Designing a minibinder for Arabidopsis Nudix hydrolase 14

The target is the Nudix hydrolase domain of chloroplastic Nudix hydrolase 14 from Arabidopsis thaliana. The site combines helices bearing several nonpolar side chains with loops that mix nonpolar, polar and charged residues.

Target sequence: ARGPAVAVLILLESDGETYAVLTEQVRVPTGKIVLELPAGMLDDDKGDFVGTAVREVEEEIGIKLKKEDMVDLTAFLDPSTGYRIFPSPGGCDEEMSVFLYRGQVEKETIRQLQGKETGLREHGEFIKVRLIPYRELWRKTADAKVLMSIGLYE

Starting binder, 68 residues: SEEEDFVELIRRLMRVAEWFYRNAVYYKRKGSSEYNYRYYRYYYRMYKILARVVARLIRKLERRRAAQ

The two are predicted to dock like this:
């Protein structure tokens, strides 16, 4: 079984506007375009969820986040109560932690990130960076994990 | 308006939570196989998380309205 996963709700503010940073992927069997949180697997960093989150964001999005600016949104879901986010039906014992990053950026950064392709993943997947105005995000996402992250953040 | 958008977010989350609840019931009734149990567990846990989130947002909405 794979180890735990991490995802990040990235909110970048510029000129009074807040944008959520998502990854866009095409699910080949259905042809459906899916907007998801940047996410990755906890590697052998001995439970370093925040470090894993920072590395995955840098790999998938191309921006470097500071660990100290990360807030654990799923900490509200105390593990002793059994509440955790699970990434898919029929999966194994995989669990996911969701972090929040908020940052101020220049408008030029927003323009540079929009639509950026970060290259092929190990399994031939294409990742495109999408920035969605935050107040419109809940209307544009079909992913329950993204909606849940919005609800945790609000 | 901002309040209207917030109410619509709550409503959408409620519909999603209901969908997970209905799926949890479906897989619970289908049988005790490991496959059905995994799907039941997934949908039920997601429902519980979503229900807590919705409850929190409703309380926040009520507080905002009371402050007006």

All structures, and all judgments of whether binding improves, declines or holds steady, are computed rather than measured. Each variant is made from the parent, the best design so far, and compared with it. Substitutions are always in the binder.

1. What does glutamate in place of Asp5, in helix 1, do? Result: The variant is predicted to bind as poorly as the starting design, which remains the parent. The side chain grows by one carbon and keeps its charge, and neither design settles convincingly on the target.

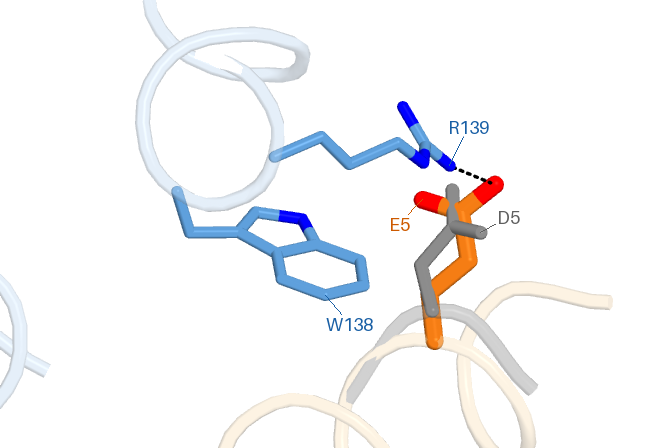
Glutamate in place of Asp5 near target Trp138 and Arg139, with the old side chain gray, the new one orange and target residues blue. These views use one predicted model apiece and draw its polar contacts as dashes; the text counts only contacts that most of the models share.

2. What about phenylalanine in place of Leu9, also in helix 1? Result: This variant is predicted to bind better and becomes the parent. With Leu9 the binder has no reliable placement, whereas Phe9 rests against target Trp138, Ile150 and Gly151. The broad ring probably covers this nonpolar patch more fully, helped by the room that glycine leaves.

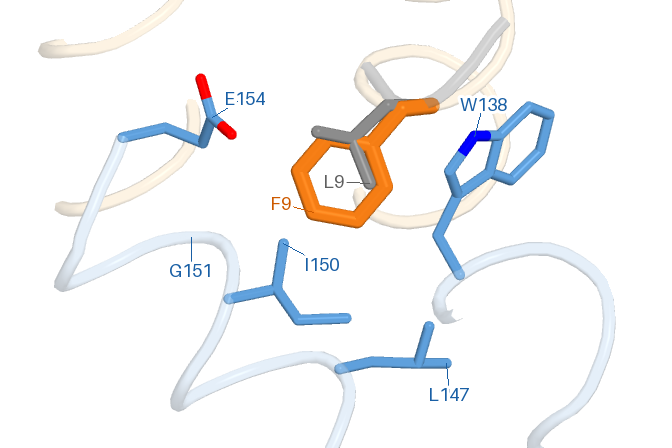
Phenylalanine in place of Leu9, with target Trp138, Leu147, Ile150 and Gly151.

3. How do valine in place of Tyr39 and lysine in place of Leu50 fare in helix 2? Result: Predicted binding is far worse, and the parent stays. In the parent, Tyr39 lies against target Pro89 and Leu50 against target Met148; the variant has no dependable position. Removing a ring from the proline or putting a charge beside the methionine could each be costly.

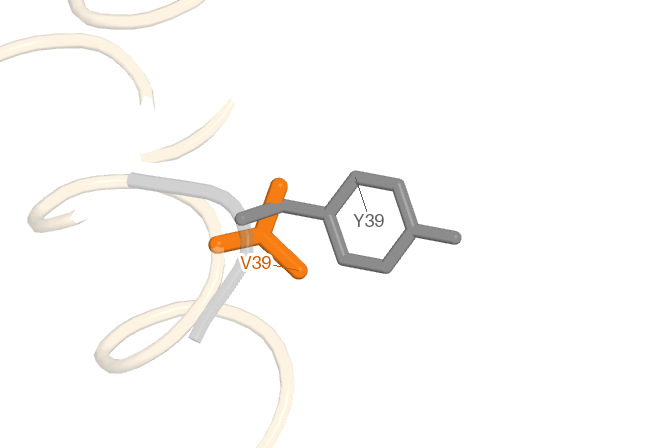
Valine in place of Tyr39, with the parent overlaid on the variant and no target residue near enough to draw.

4. What follows from tyrosine in place of Phe20, glycine in place of Arg45 and glutamine in place of Arg52? Result: The variant is predicted to bind better, and all three carry forward. Tyr20 keeps the contact with target Ala144, while Gly45 gives up the arginine's contact with target Phe86. Gln52 still touches target Asp78 but trades a salt bridge for a hydrogen bond to its backbone. Elsewhere, binder Arg12 and Leu57 lose touch with target Leu147 and Glu154, respectively. The new bond may help, but no single substitution can be credited.

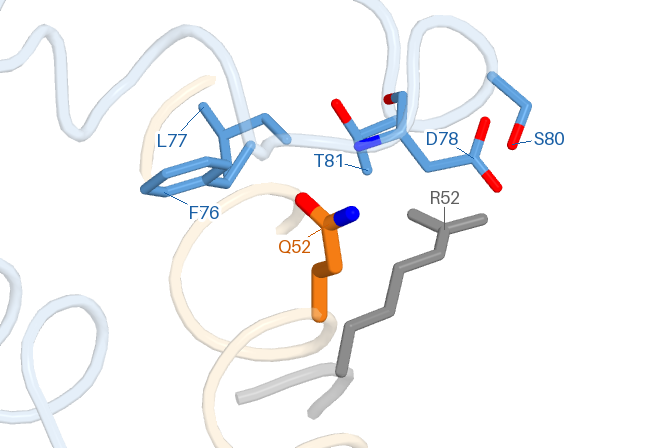
Glutamine in place of Arg52, with target Leu77, Asp78 and Thr81.

5. What does glutamate in place of Lys48 do? Result: Predicted binding is about the same, so the parent stands. Neither side chain holds a lasting target contact from this helix 2 position, which may be why the charge reversal is tolerated. The two contacts just lost by Arg12 and Leu57 return, and binder Ile49 exchanges target Met148 for Phe86.

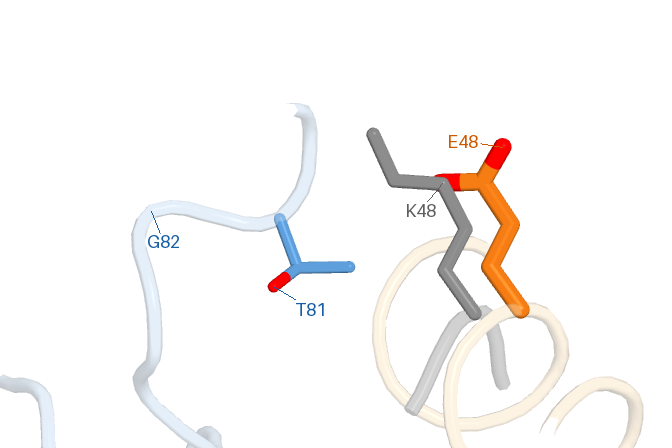
Glutamate in place of Lys48, with target Thr81 and Gly82.

6. What about proline in place of Ile49 with isoleucine in place of Val53? Result: The pair is predicted to bind far worse and is dropped. The parent's Ile49 touches target Leu77 and Met148, and its Val53 touches target Gly151 and Leu152. The variant cannot be placed reliably. Proline lacks the backbone hydrogen that a helix uses and may distort helix 2, though this variant does not separate the two substitutions.

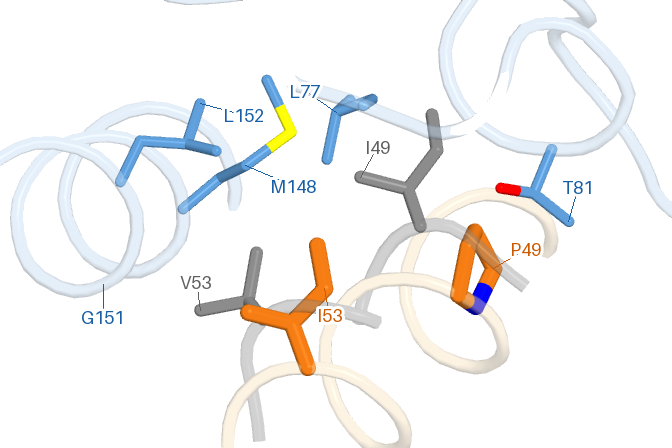
Proline in place of Ile49 and isoleucine in place of Val53, with target Leu77, Met148, Gly151 and Leu152.

7. How do asparagine in place of Phe6, leucine in place of Tyr42 and histidine in place of Lys48 fare? Result: The variant is predicted to bind far worse, and none is kept. It has no clear docking position, although the parent's Phe6 only grazes target Glu154 and the other two lack steady contacts. The contacts do not explain the loss.

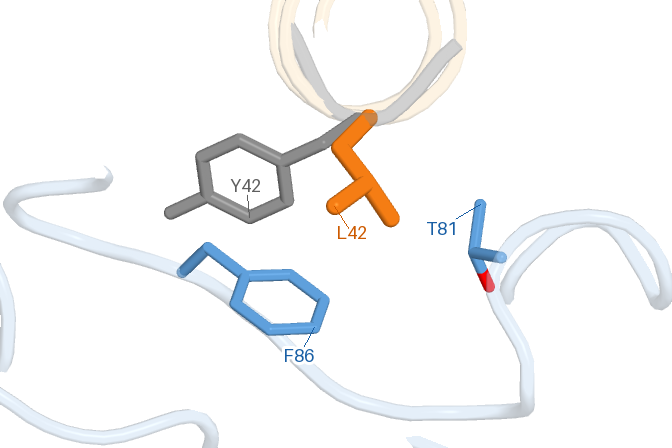
Leucine in place of Tyr42, with the parent overlaid and target Thr81 and Phe86 drawn.

8. What comes of glutamine in place of Arg12, glutamine in place of Tyr42 and asparagine in place of Arg56? Result: Far worse binding is predicted, leaving the parent unchanged. The parent's Arg12 hydrogen-bonds to the target backbone at Trp138 and Thr141, as its Arg56 does at Gly151 and Glu154. The variant's placement is uncertain. Shorter, neutral side chains may fail to reach those backbone oxygens.

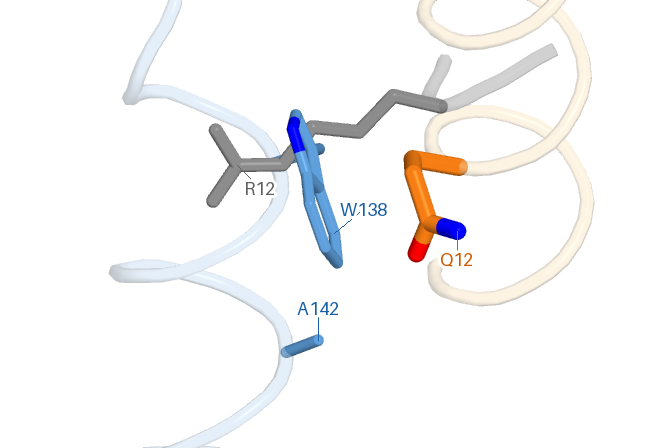
Glutamine in place of Arg12, with the parent overlaid and target Trp138 and Ala142 drawn.

9. What does lysine in place of Arg41, in helix 2, do? Result: The variant is predicted to bind about as well as the parent and is not adopted. Arg41 has no lasting contact, while Lys41 forms a salt bridge with target Asp93 but sits near the positive target Arg84. Attraction and repulsion may roughly cancel.

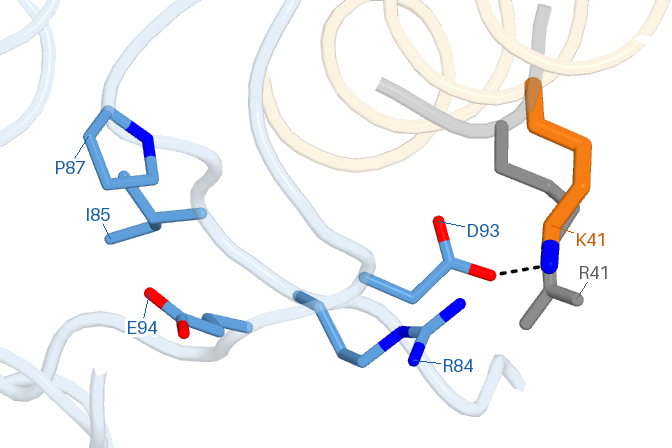
Lysine in place of Arg41, with target Arg84, Asp93 and Glu94.

10. What if lysine in place of Arg41 comes with alanine in place of Lys48? Result: Predicted binding is far worse, and the parent stays. Neither original residue steadily touches the target, yet the variant loses its defined placement. Since Lys41 alone is tolerated, Ala48 or the combination appears responsible, for reasons the contacts do not reveal.

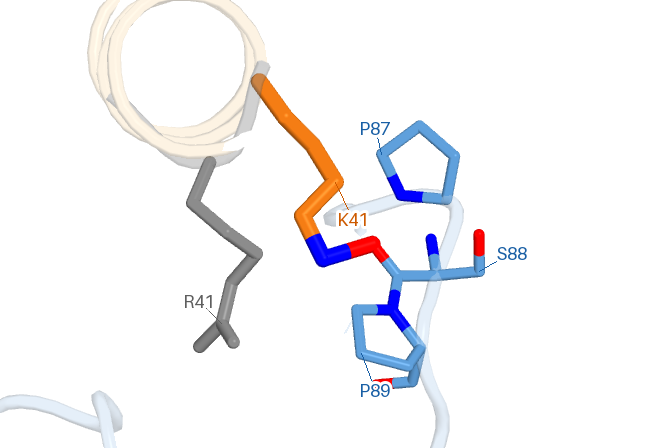
Lysine in place of Arg41, with the parent overlaid and target Pro87, Ser88 and Pro89 drawn.

11. How does serine in place of Arg12, in helix 1, fare? Result: This variant is predicted to bind worse and is set aside. Ser12 still touches target Trp138 but loses the hydrogen bonds to the backbone of Trp138 and Thr141, probably because it is too short. A new bond from binder Arg41 to the backbone of target Cys92 does not compensate.

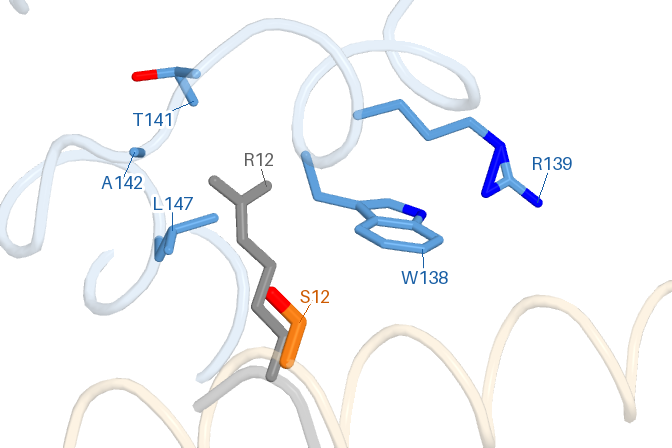
Serine in place of Arg12, with target Trp138, Thr141 and Leu147.

12. What about threonine in place of Phe9, phenylalanine in place of Leu13 and tryptophan in place of Gly45? Result: The trio is predicted to bind far worse and is dropped. No trustworthy arrangement with the target remains. Threonine removes the ring lying on target Trp138, Ile150 and Gly151, while Phe13 may crowd target Leu147, which Leu13 touches. Trp45 adds bulk where glycine has no steady contact. Any of these could contribute.

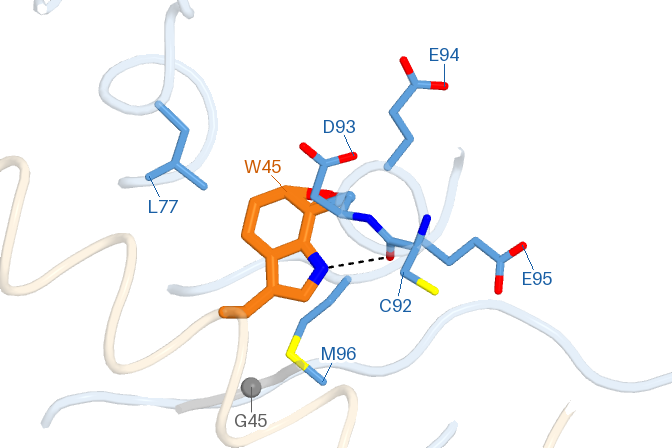
Tryptophan in place of Gly45, with the parent overlaid and target Leu77 and Cys92 through Met96 drawn.

13. What follows from lysine in place of Arg12 and glutamate in place of Lys48? Result: Better binding is predicted, and both enter the parent. Lys12 keeps the bonds to the backbone of target Trp138 and Thr141, still leans on Trp138, and adds contact with target Leu147. Glu48, like Lys48, has no steady partner. As Glu48 alone changes little, the gain likely comes from Lys12, whose flexible chain may fit more closely.

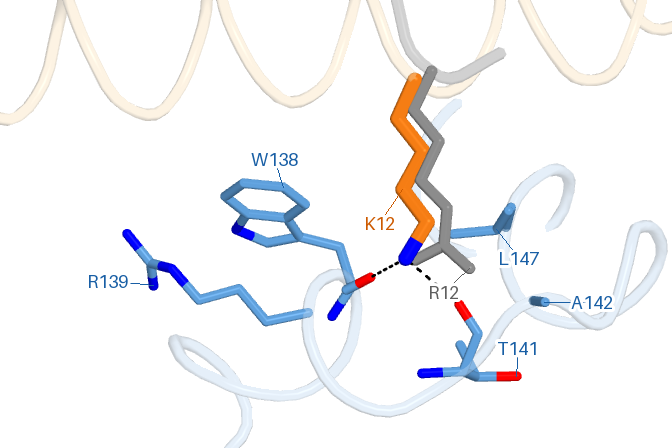
Lysine in place of Arg12, with target Trp138, Thr141 and Leu147.

14. What does isoleucine in place of Val53 do on its own? Result: The variant is predicted to bind better and becomes the parent. Ile53 retains valine's contacts with target Gly151 and Leu152 and also reaches Met148, so its extra carbon seems to fill nonpolar space. This points further to proline as the problem in variant 6.

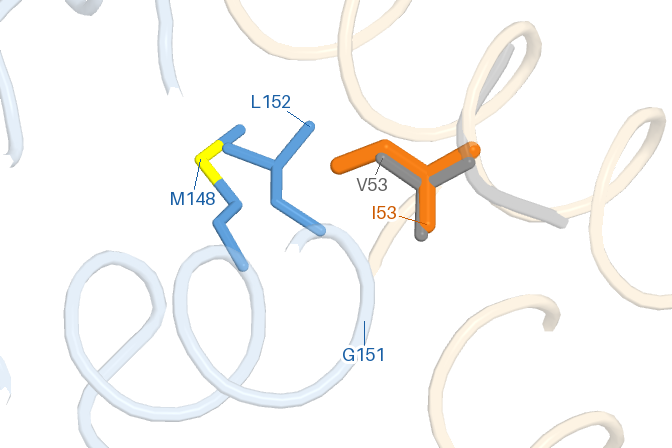
Isoleucine in place of Val53, with target Met148, Gly151 and Leu152.

15. How does arginine in place of Phe6, in helix 1, fare? Result: Predicted binding is essentially unchanged, and the parent keeps Phe6. The ring only brushes target Glu154, and arginine forms no lasting contact despite its complementary charge. This position appears peripheral.

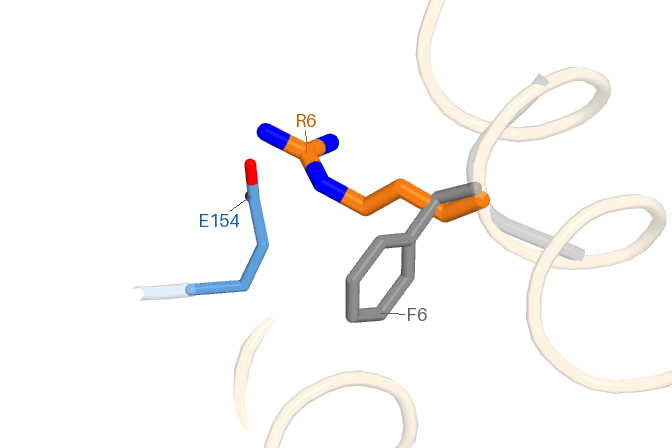
Arginine in place of Phe6, with target Glu154.

16. What about tryptophan in place of Glu8 and methionine in place of Tyr39? Result: The variant is predicted to bind worse, and neither is kept. Trp8 touches target Trp138, as Glu8 does. Tyr39 lies on target Pro89 and Gly90, whereas Met39 only skims Phe86. Binder Arg38 loses its bond to target Gly90, and binder Tyr42 leaves target Ser88 and Pro89. Although other residues move in, a poorer fit to this loop is a plausible cause.

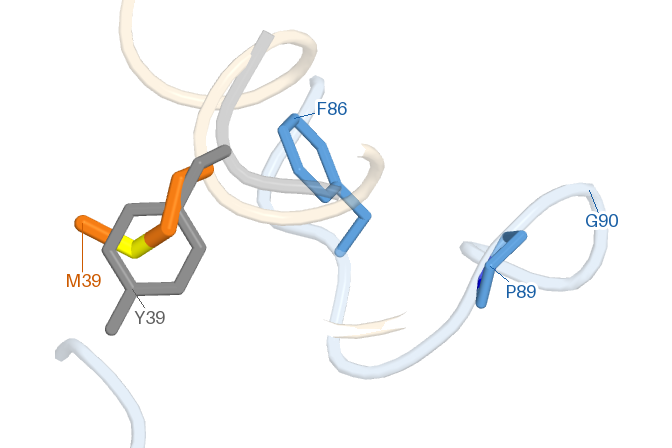
Methionine in place of Tyr39, with target Phe86, Pro89 and Gly90.

The best design is variant 14, which is predicted to bind far better than the start and has a confidently modelled interface. It carries Phe9, Lys12, Tyr20, Gly45, Glu48, Gln52 and Ile53.

Final sequence: SEEEDFVEFIRKLMRVAEWYYRNAVYYKRKGSSEYNYRYYRYYYGMYEILAQIVARLIRKLERRRAAQ

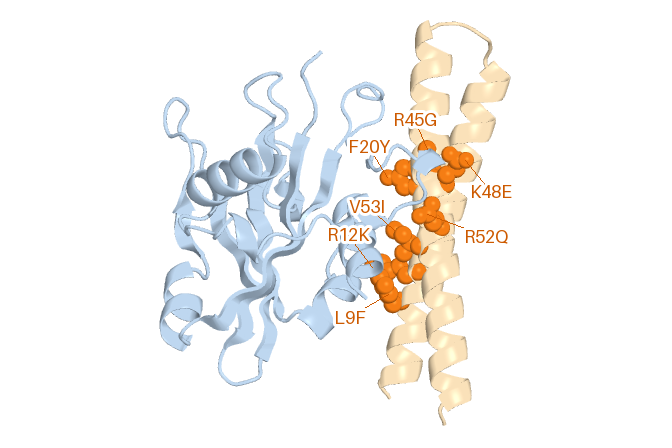
The whole final complex, with the target pale blue, the binder pale orange and side chains that differ from the start as orange spheres.

Against the target's helices, the predictions favor a nonpolar binder face: an aromatic ring at position 9 for Trp138, Ile150 and Gly151, and isoleucine at 53 for Met148, Gly151 and Leu152. Binder Leu13, Met46, Ile49 and Leu50 extend that face, and tyrosines at 39 and 42 cover the loop around target Pro89, though none of these is tested alone.

Around this core, the predictions favor side chains that hydrogen-bond to the target backbone. The clearest case is a long, positive residue at 12, preferably lysine, and binder Arg38, Gln52, Arg56 and Lys60 make similar bonds. The predictions argue against a short residue at 12 and, from combined substitutions, against proline within helix 2, a charge at 50 and loss of the ring at 39.